The surface at issue is a continuous patch on a small protein: an exposed strand, the loop that follows it, and the end of a neighboring helix. The protein is the molybdopterin synthase sulfur carrier subunit from Synechococcus, which helps deliver sulfur during molybdenum cofactor synthesis. The binder is a nanobody, a single antibody domain. All structures here are computed models, and every statement about binding rests on calculated interface scores, not on laboratory measurements.

Target sequence: MTTATVRVLLFGRLREEHGWRERRVELPRPATTAAQLQEALGIHCPGLRWAVNQDFAPPDHLLQPDDELAFLPPITGG
Starting nanobody: QVQLQESGGGLVQAGGSLRLTCALSERDGYLERLGWFRQPPGKEREFVASLMWSGDTTHYTDSVKGRFTISRDNAENTLYLQMNSLKTEDTAVYYCAALWPIPGNFFIFSWYWGQGTQVTVSS

A model of the two together, with the target as the first chain:
Amino acid sequence: MTTATVRVLLFGRLREEHGWRERRVELPRPATTAAQLQEALGIHCPGLRWAVNQDFAPPDHLLQPDDELAFLPPITGG
Amino acid sequence: QVQLQESGGGLVQAGGSLRLTCALSERDGYLERLGWFRQPPGKEREFVASLMWSGDTTHYTDSVKGRFTISRDNAENTLYLQMNSLKTEDTAVYYCAALWPIPGNFFIFSWYWGQGTQVTVSS
Repeated sequence: MTTATVRVLLFGRLREEHGWRERRVELPRPATTAAQLQEALGIHCPGLRWAVNQDFAPPDHLLQPDDELAFLPPITGG
Repeated sequence: QVQLQESGGGLVQAGGSLRLTCALSERDGYLERLGWFRQPPGKEREFVASLMWSGDTTHYTDSVKGRFTISRDNAENTLYLQMNSLKTEDTAVYYCAALWPIPGNFFIFSWYWGQGTQVTVSS
């Protein structure tokens, strides 16, 4: 395998909507941001936050090989 | 081994329409997602539209919403992109893409790409 992959983690309702919680996914281009990978995977959620390697990250964060990217929907009270 | 082949590109006036076609050489039940990306001159490849293999859920980048429609014909293993109201900024090489698990490891998903088809929108 000659291309970079990252671990993608879904939390909250995203797990139910997509039917999975974790996958390793090849980046669709060498320079891929968190938001770009989200879009390519069809993940859409108002108020979504991103975490890379367990630290909150902006949507324009450039992903590196073997990064862990988590998509965190807003927490609802109820 | 899947192969993707695009067609339907060409030169078109702004405001015009084109329909892109992507033929897949094979398909199985592990196919996750089909989509279109494009690479404008001097820029990086960017997402355009995709559909989920299961359930036909579609997604579009904001700049094409309302103008482009992605669809498929499972009987013919074909993905389409109908592009209406074309603008000069839509000029790009358009790539068909499939997201699929790699052979031998269903936890790793890779993108498989076509060769690209040039779309040029003149003013």

Residues are numbered sequentially along each chain, not by an antibody scheme. On the target, the strand supplies Arg23, Arg24, Val25 and Glu26, the loop supplies Pro28 and Arg29, and the helix end supplies Glu39, Ala40 and Leu41, with Gly42 just beyond. It is a mixed surface: charged side chains surround a modest greasy strip.

The starting nanobody meets it mostly with CDR3, its longest loop. The backbones of Phe107 and Phe109 hydrogen-bond with the target strand, and Trp111 lies across Glu26, Pro28 and Ala40. From CDR1, Glu32 forms a salt bridge with target Arg23, while Arg33 reaches Leu41. The framework adds Phe37, Glu44, Arg45, Phe47, Thr61 and Trp113. This nanobody is the first current lead, and each variant is compared with whichever lead stands at the time.

Problem: Take R33L/H59Q, which trades a charged CDR1 residue for a greasy one and a CDR2 histidine for glutamine. What happens to predicted binding?

Solution: The pair is predicted to be neutral, and the lead stays as it is. Arg33 used its side chain both to hydrogen-bond to the backbone of target Leu41 and to pack against that residue; Leu33 keeps only the packing. His59 hydrogen-bonded to the backbone of Gly42 and touched it, whereas Gln59 rests on Glu39 and Gly42. Perhaps the retained packing makes up for the lost hydrogen bonds, but the pair cannot show whether each mutation is neutral alone.

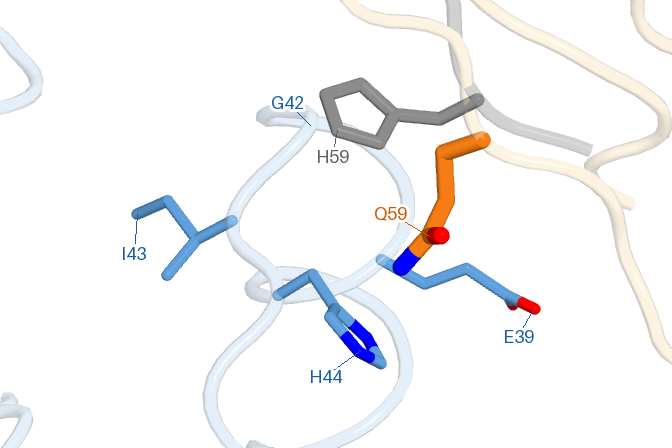
H59Q beside target residues Glu39, Gly42, Ile43 and His44, with the old side chain gray, the new one orange and the target blue. Here and below, any dashes link polar atoms that lie close in one sampled model; the text goes by what most predictions agree on, which may be fewer bonds.

Problem: F109Y adds a single hydroxyl group to a CDR3 phenylalanine. Does the target notice?

Solution: This mutation, too, is expected to leave affinity about unchanged, and it is not carried forward. Phe109 packs on target Arg23 and Val25 while its backbone bonds with the backbones of Arg24 and Glu26. Tyr109 does all of this as well. The likely reason is that tyrosine keeps the aromatic ring and the hydroxyl finds no new partner.

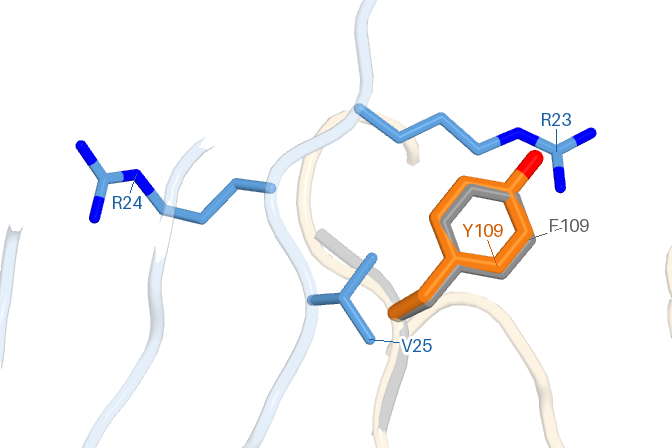
F109Y beside target residues Arg23, Arg24 and Val25.

Problem: T57R/F106P puts a long, positively charged side chain in CDR2 and a rigid proline in CDR3. Neither original residue has a steady contact with the target. Can such positions matter?

Solution: The variant is predicted to be beneficial, and it becomes the current lead. Arg57 now reaches the target's helix and hydrogen-bonds through its side chain to the backbone of Glu17. Pro106, like Phe106 before it, has no steady contact. Arginine's length and its charge, opposite to that of Glu17, plausibly help, but the share due to F106P remains unknown.

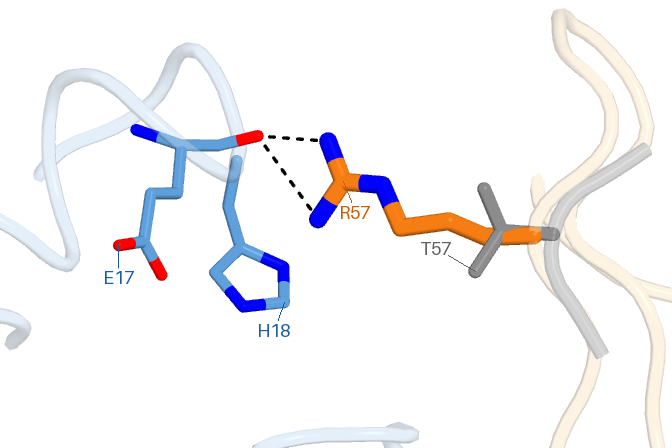
T57R beside target residues Glu17 and His18.

Problem: W111V shrinks the large aromatic residue near the end of CDR3 to a small aliphatic one. Is a greasy side chain of any size enough here?

Solution: The predicted effect is strongly negative, so the lead is kept. Trp111 packs on Glu26, Pro28 and Ala40, and hydrogen-bonds to Glu26 through both its side chain and its backbone. With Val111 the model no longer settles on a reliable placement, so no new contacts can be read. Valine is much smaller and has no side-chain hydrogen-bonding group, which probably leaves the center of the interface poorly filled.

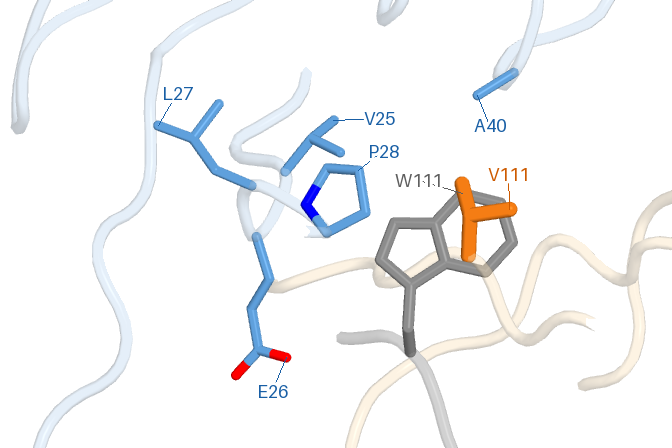
W111V beside target residues Val25, Glu26, Leu27, Pro28 and Ala40.

Problem: S50Y/F109T enlarges a small CDR2 residue and, in CDR3, swaps an aromatic ring for a small polar side chain. How do the two fare together?

Solution: Together they are expected to reduce affinity severely, and neither is kept. Ser50 has only a marginal contact with target Ala40, while Phe109 packs on Arg23 and Val25 and pairs with the strand through its backbone. The variant yields no trustworthy placement to compare. Crowding from the bulky tyrosine is one possible cause and the loss of greasy surface at 109 another; the test does not separate them.

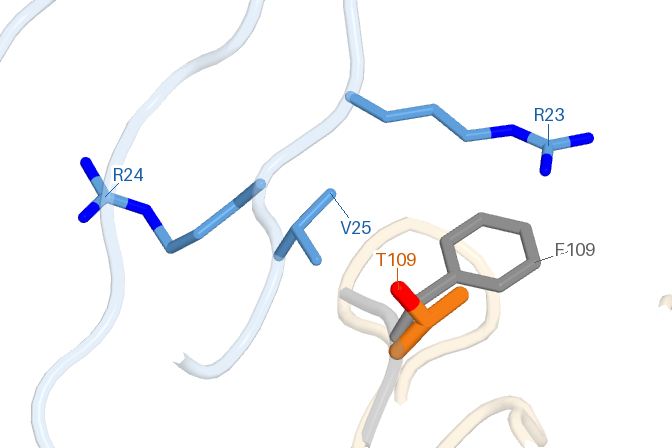
F109T beside target residues Arg23, Arg24 and Val25.

Problem: S50Y returns, now paired with a CDR3 change, as S50Y/F107D. Does a different partner change the picture?

Solution: The variant is again predicted to be strongly deleterious, and the lead stands. Yet its contacts look healthy. Tyr50 packs on target Gly42 and hydrogen-bonds through its side chain to that residue's backbone, Asp107 keeps the backbone pairing with Arg24, Arg57 gains a salt bridge with Glu17, and Ser110 gains a hydrogen bond to Glu26. The contacts do not explain the drop. S50Y is common to both failed pairs, which makes it suspect but not proven.

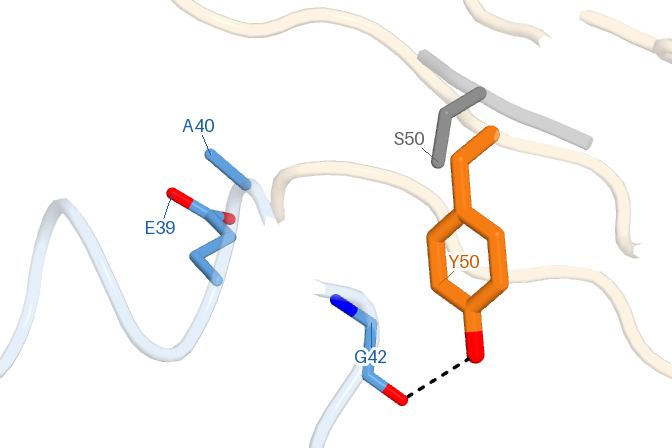
S50Y beside target residues Glu39, Ala40 and Gly42.

Problem: F109L keeps the CDR3 position greasy but removes the ring. Is aromaticity needed?

Solution: Apparently not: the mutation is predicted to be neutral, and the lead is unchanged. Leu109 still packs on Arg23 and Val25 and keeps both backbone pairings. Elsewhere, Glu32 gains a hydrogen bond to Trp20, Met52 packs on His18 and Arg57 forms a salt bridge with Glu17, while Ser110 loses its packing on Glu26. A greasy side chain of reasonable size seems sufficient, and the extra contacts bring no predicted gain.

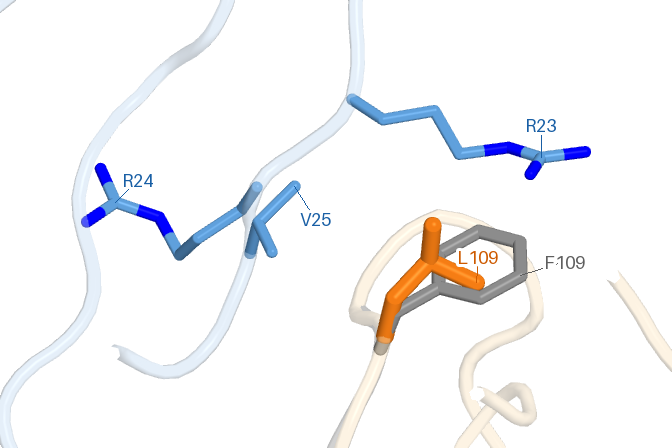
F109L beside target residues Arg23, Arg24 and Val25.

Problem: F107N/I108T replaces two neighboring greasy CDR3 residues with smaller polar ones. Does the loop pay for giving up that bulk?

Solution: On the contrary, the pair is expected to enhance affinity, and both mutations enter the current lead. Asn107 preserves the backbone pairing with target Arg24 that Phe107 made, and Thr108 still packs on Arg24 as Ile108 did. Phe109 loses its packing on Val25. Polar side chains may simply suit the surroundings of a charged arginine better, though the credit cannot be divided between the two.

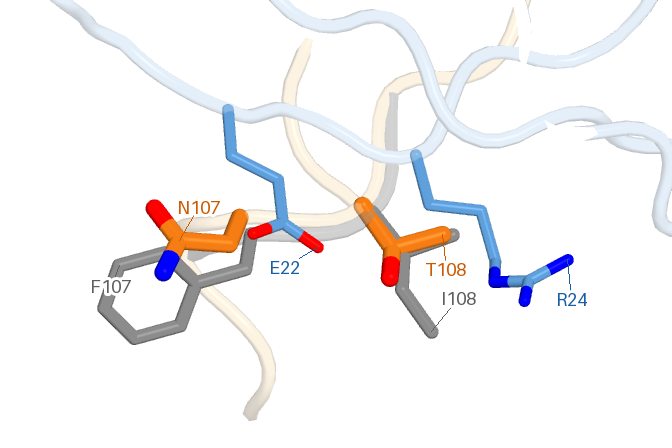
F107N and I108T beside target residues Glu22 and Arg24.

Problem: R57F/W111V removes the CDR2 arginine of the lead and tries valine at 111 again. Can an aromatic ring at 57 compensate?

Solution: No; the predicted effect is strongly negative, and the lead remains. The whole binder shifts on the target. Phe57 packs on Glu16 and Glu17 in place of the arginine's hydrogen bond, and Val111 touches only Ala40. Arg33 leaves Leu41 for His18 and the backbone of Glu17, while Phe37 trades Pro28 for Glu39. W111V alone was already harmful in an earlier lead, so valine's small size is a reasonable suspect; what R57F adds is unclear.

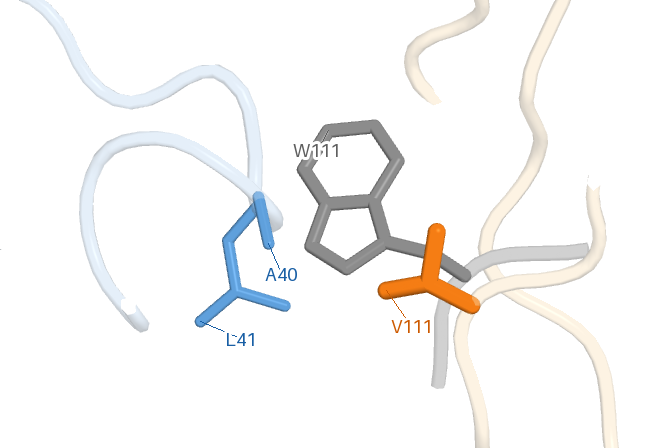
W111V beside target residues Ala40 and Leu41, with the old binder laid onto the new pose.

Problem: T108V/W111L offers leucine, larger than valine, at the tryptophan position, and makes residue 108 greasy again. Does the extra size suffice?

Solution: This variant is predicted to be highly deleterious, and the lead stays put. Thr108 packs on target Arg24, and Trp111 holds Glu26, Pro28 and Ala40; no dependable placement emerges for their replacements. Leucine lacks the ring and the hydrogen-bonding group of tryptophan, which may be why it falls short. T108V could contribute, and this test cannot say how much.

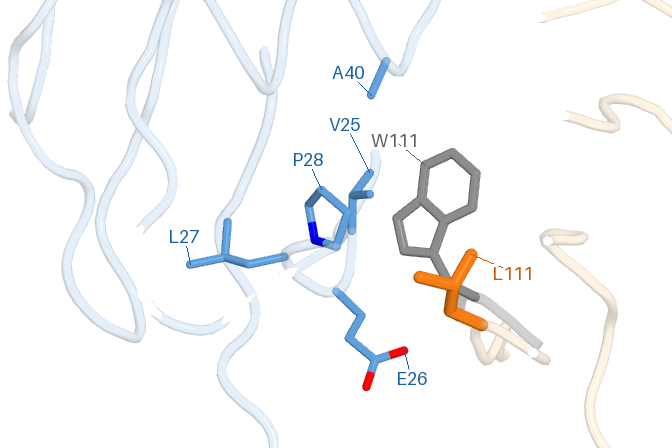
W111L beside target residues Val25, Glu26, Leu27, Pro28 and Ala40, with the variant laid onto the earlier design's pose.

Problem: L99P/T108D places a proline at the start of CDR3 and a negative charge opposite target Arg24. Might the opposite charges attract?

Solution: Any such attraction does not rescue the variant, which is expected to reduce affinity greatly; the lead is retained. Leu99 has only marginal contacts with Val25 and Leu41, and Thr108 packs on Arg24. The model finds no convincing arrangement for the new pair. Proline restricts the backbone, so it may disturb the loop, but the two mutations are confounded here.

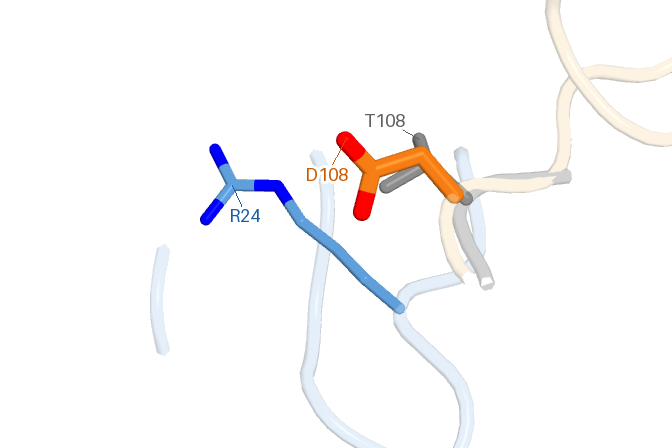
T108D beside target residue Arg24.

Problem: R33K/S110G keeps the positive charge in CDR1 and strips a small CDR3 residue of its side chain. Are these gentle changes?

Solution: Not in the prediction, which is strongly negative, and neither mutation is adopted. Lys33 still packs on Leu41 and hydrogen-bonds to its backbone, just as Arg33 did. Residue 110 has only a faint contact with Glu26 before and after. Arg45 loses its hydrogen bond to the backbone of Pro28. These small differences do not account for so large a drop; added flexibility from glycine is a possibility, no more.

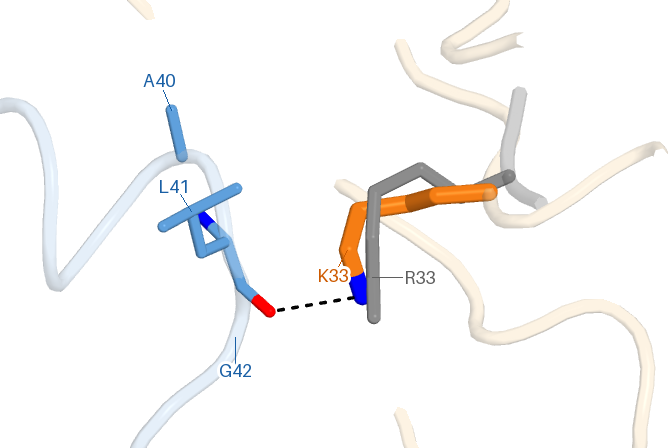
R33K beside target residues Ala40, Leu41 and Gly42.

Problem: F109L comes back, this time in a lead that carries Asn107 and Thr108. Does the new setting alter the answer?

Solution: It does not: the mutation is again predicted to be neutral, and the lead keeps Phe109. In this lead Phe109 packs on Arg23 alone; Leu109 packs on both Arg23 and Val25, with the backbone pairings intact. Glu32 gains a hydrogen bond to Trp20, while Arg45 loses the one to the backbone of Pro28. The likely reading is unchanged: leucine is greasy enough to stand in for phenylalanine.

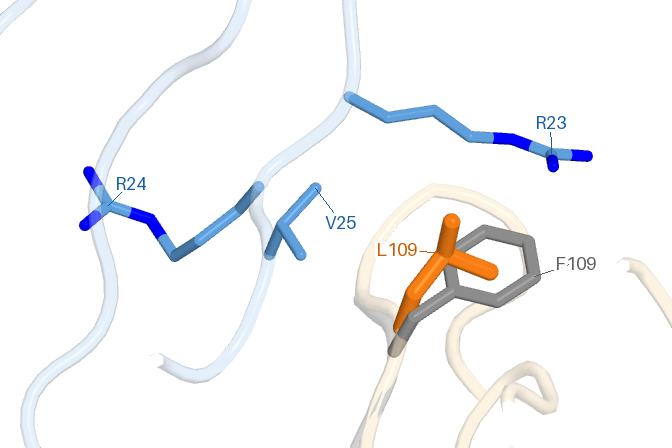
F109L beside target residues Arg23, Arg24 and Val25, in the later lead.

Problem: R33I/F109H makes the CDR1 position greasy and the CDR3 position more polar. Does position 109 accept any ring?

Solution: The pair is predicted to be deleterious, though less drastically than the worst variants, and the lead holds. Ile33 still packs on Leu41 but loses the hydrogen bond to its backbone. His109 packs on Arg23 and keeps its backbone pairings, and Arg45 loses its bond to the backbone of Pro28. Histidine's greater polarity may suit this spot less well than phenylalanine, but R33I is an equally open explanation.

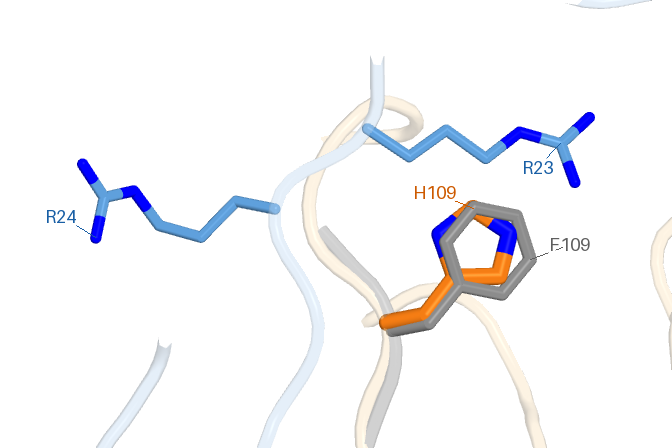
F109H beside target residues Arg23 and Arg24.

Problem: E32Q changes a CDR1 carboxylate to a neutral amide of nearly the same size. Is shape enough, or does charge count?

Solution: Charge seems to count: this lone mutation is expected to reduce affinity, and it is rejected. Glu32 forms a salt bridge with target Arg23. Gln32 manages only slight contact with Trp20 and Arg23. Since the two side chains are so alike in size, the missing negative charge is the natural explanation.

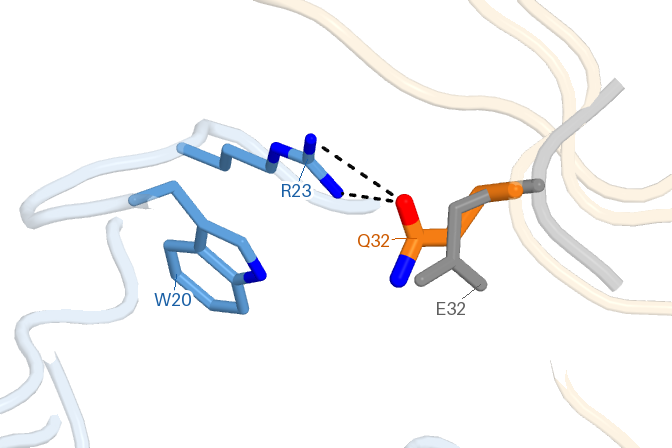
E32Q beside target residues Trp20 and Arg23.

Problem: L99P now stands alone. Was it harmful in its own right?

Solution: It is predicted to be severely deleterious by itself, so the lead keeps Leu99. The slight contacts with Val25 and Leu41 vanish, and neighbors rearrange: Arg33 moves its packing from Leu41 to Gly42, Phe37 exchanges Pro28 for Ala40, and Arg45 loses its hydrogen bond to the backbone of Pro28. Ser110 gains one to Glu26. Proline's rigidity probably upsets the loop, a larger matter than the few contacts Leu99 made.

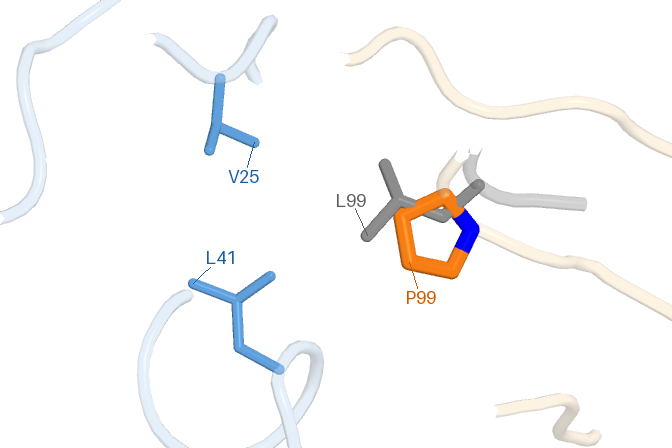
L99P beside target residues Val25 and Leu41.

Problem: S110L exchanges a small polar CDR3 residue for a larger greasy one, next to target Glu26. Is that a sensible neighbor for an acid?

Solution: By prediction it is: the mutation is beneficial and joins the lead. Ser110 barely contacted Glu26, whereas Leu110 packs on it. A larger side chain probably covers more of the glutamate's surface, including its carbon chain. As the only mutation here, S110L can take the credit itself.

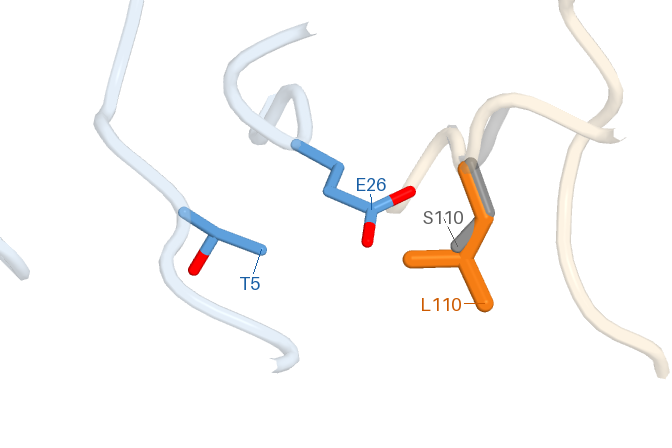
S110L beside target residues Thr5 and Glu26.

The final lead therefore carries T57R, F106P, F107N, I108T and S110L, and its predicted binding is far better than that of the starting nanobody.

Final nanobody: QVQLQESGGGLVQAGGSLRLTCALSERDGYLERLGWFRQPPGKEREFVASLMWSGDRTHYTDSVKGRFTISRDNAENTLYLQMNSLKTEDTAVYYCAALWPIPGNPNTFLWYWGQGTQVTVSS

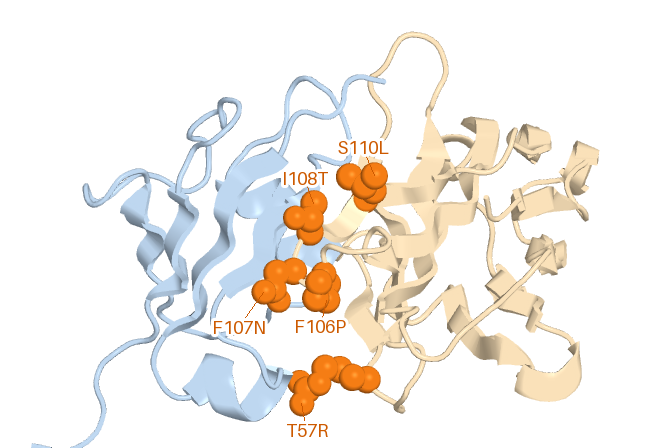
The complete final complex, with the target pale blue, the binder pale orange and the side chains that differ from the start as orange spheres.

What, then, does this target want from a binder? The predictions favor a CDR3 that pairs with the strand from Arg23 to Glu26 through its backbone. At 111 they favor tryptophan, large, aromatic and able to hydrogen-bond; valine fails alone, and leucine fails in a pair. Position 109 accepts phenylalanine, tyrosine or leucine, while threonine and histidine appear only in losing pairs. Leucine at 110 gives useful cover over Glu26, and asparagine and threonine at 107 and 108 suit the neighborhood of Arg24, at least together.

In CDR1, position 32 needs a negative charge to meet Arg23. Arg33 is worth keeping with less certainty, since its replacements were only tested in pairs, one of them neutral. In CDR2, an arginine at 57 that reaches Glu17 looks favorable, with the caveat that it arrived alongside F106P. The framework contacts to Pro28, Arg29, Glu39 and Ala40 persist in the final model but were never mutated, so their importance is untested.

The clearest things to avoid are proline at 99 and a small side chain at 111. Tyrosine at 50 deserves caution, having failed in both of its pairs. Finally, a tidy set of contacts is no guarantee: some variants kept nearly all of theirs and were still predicted to bind much worse.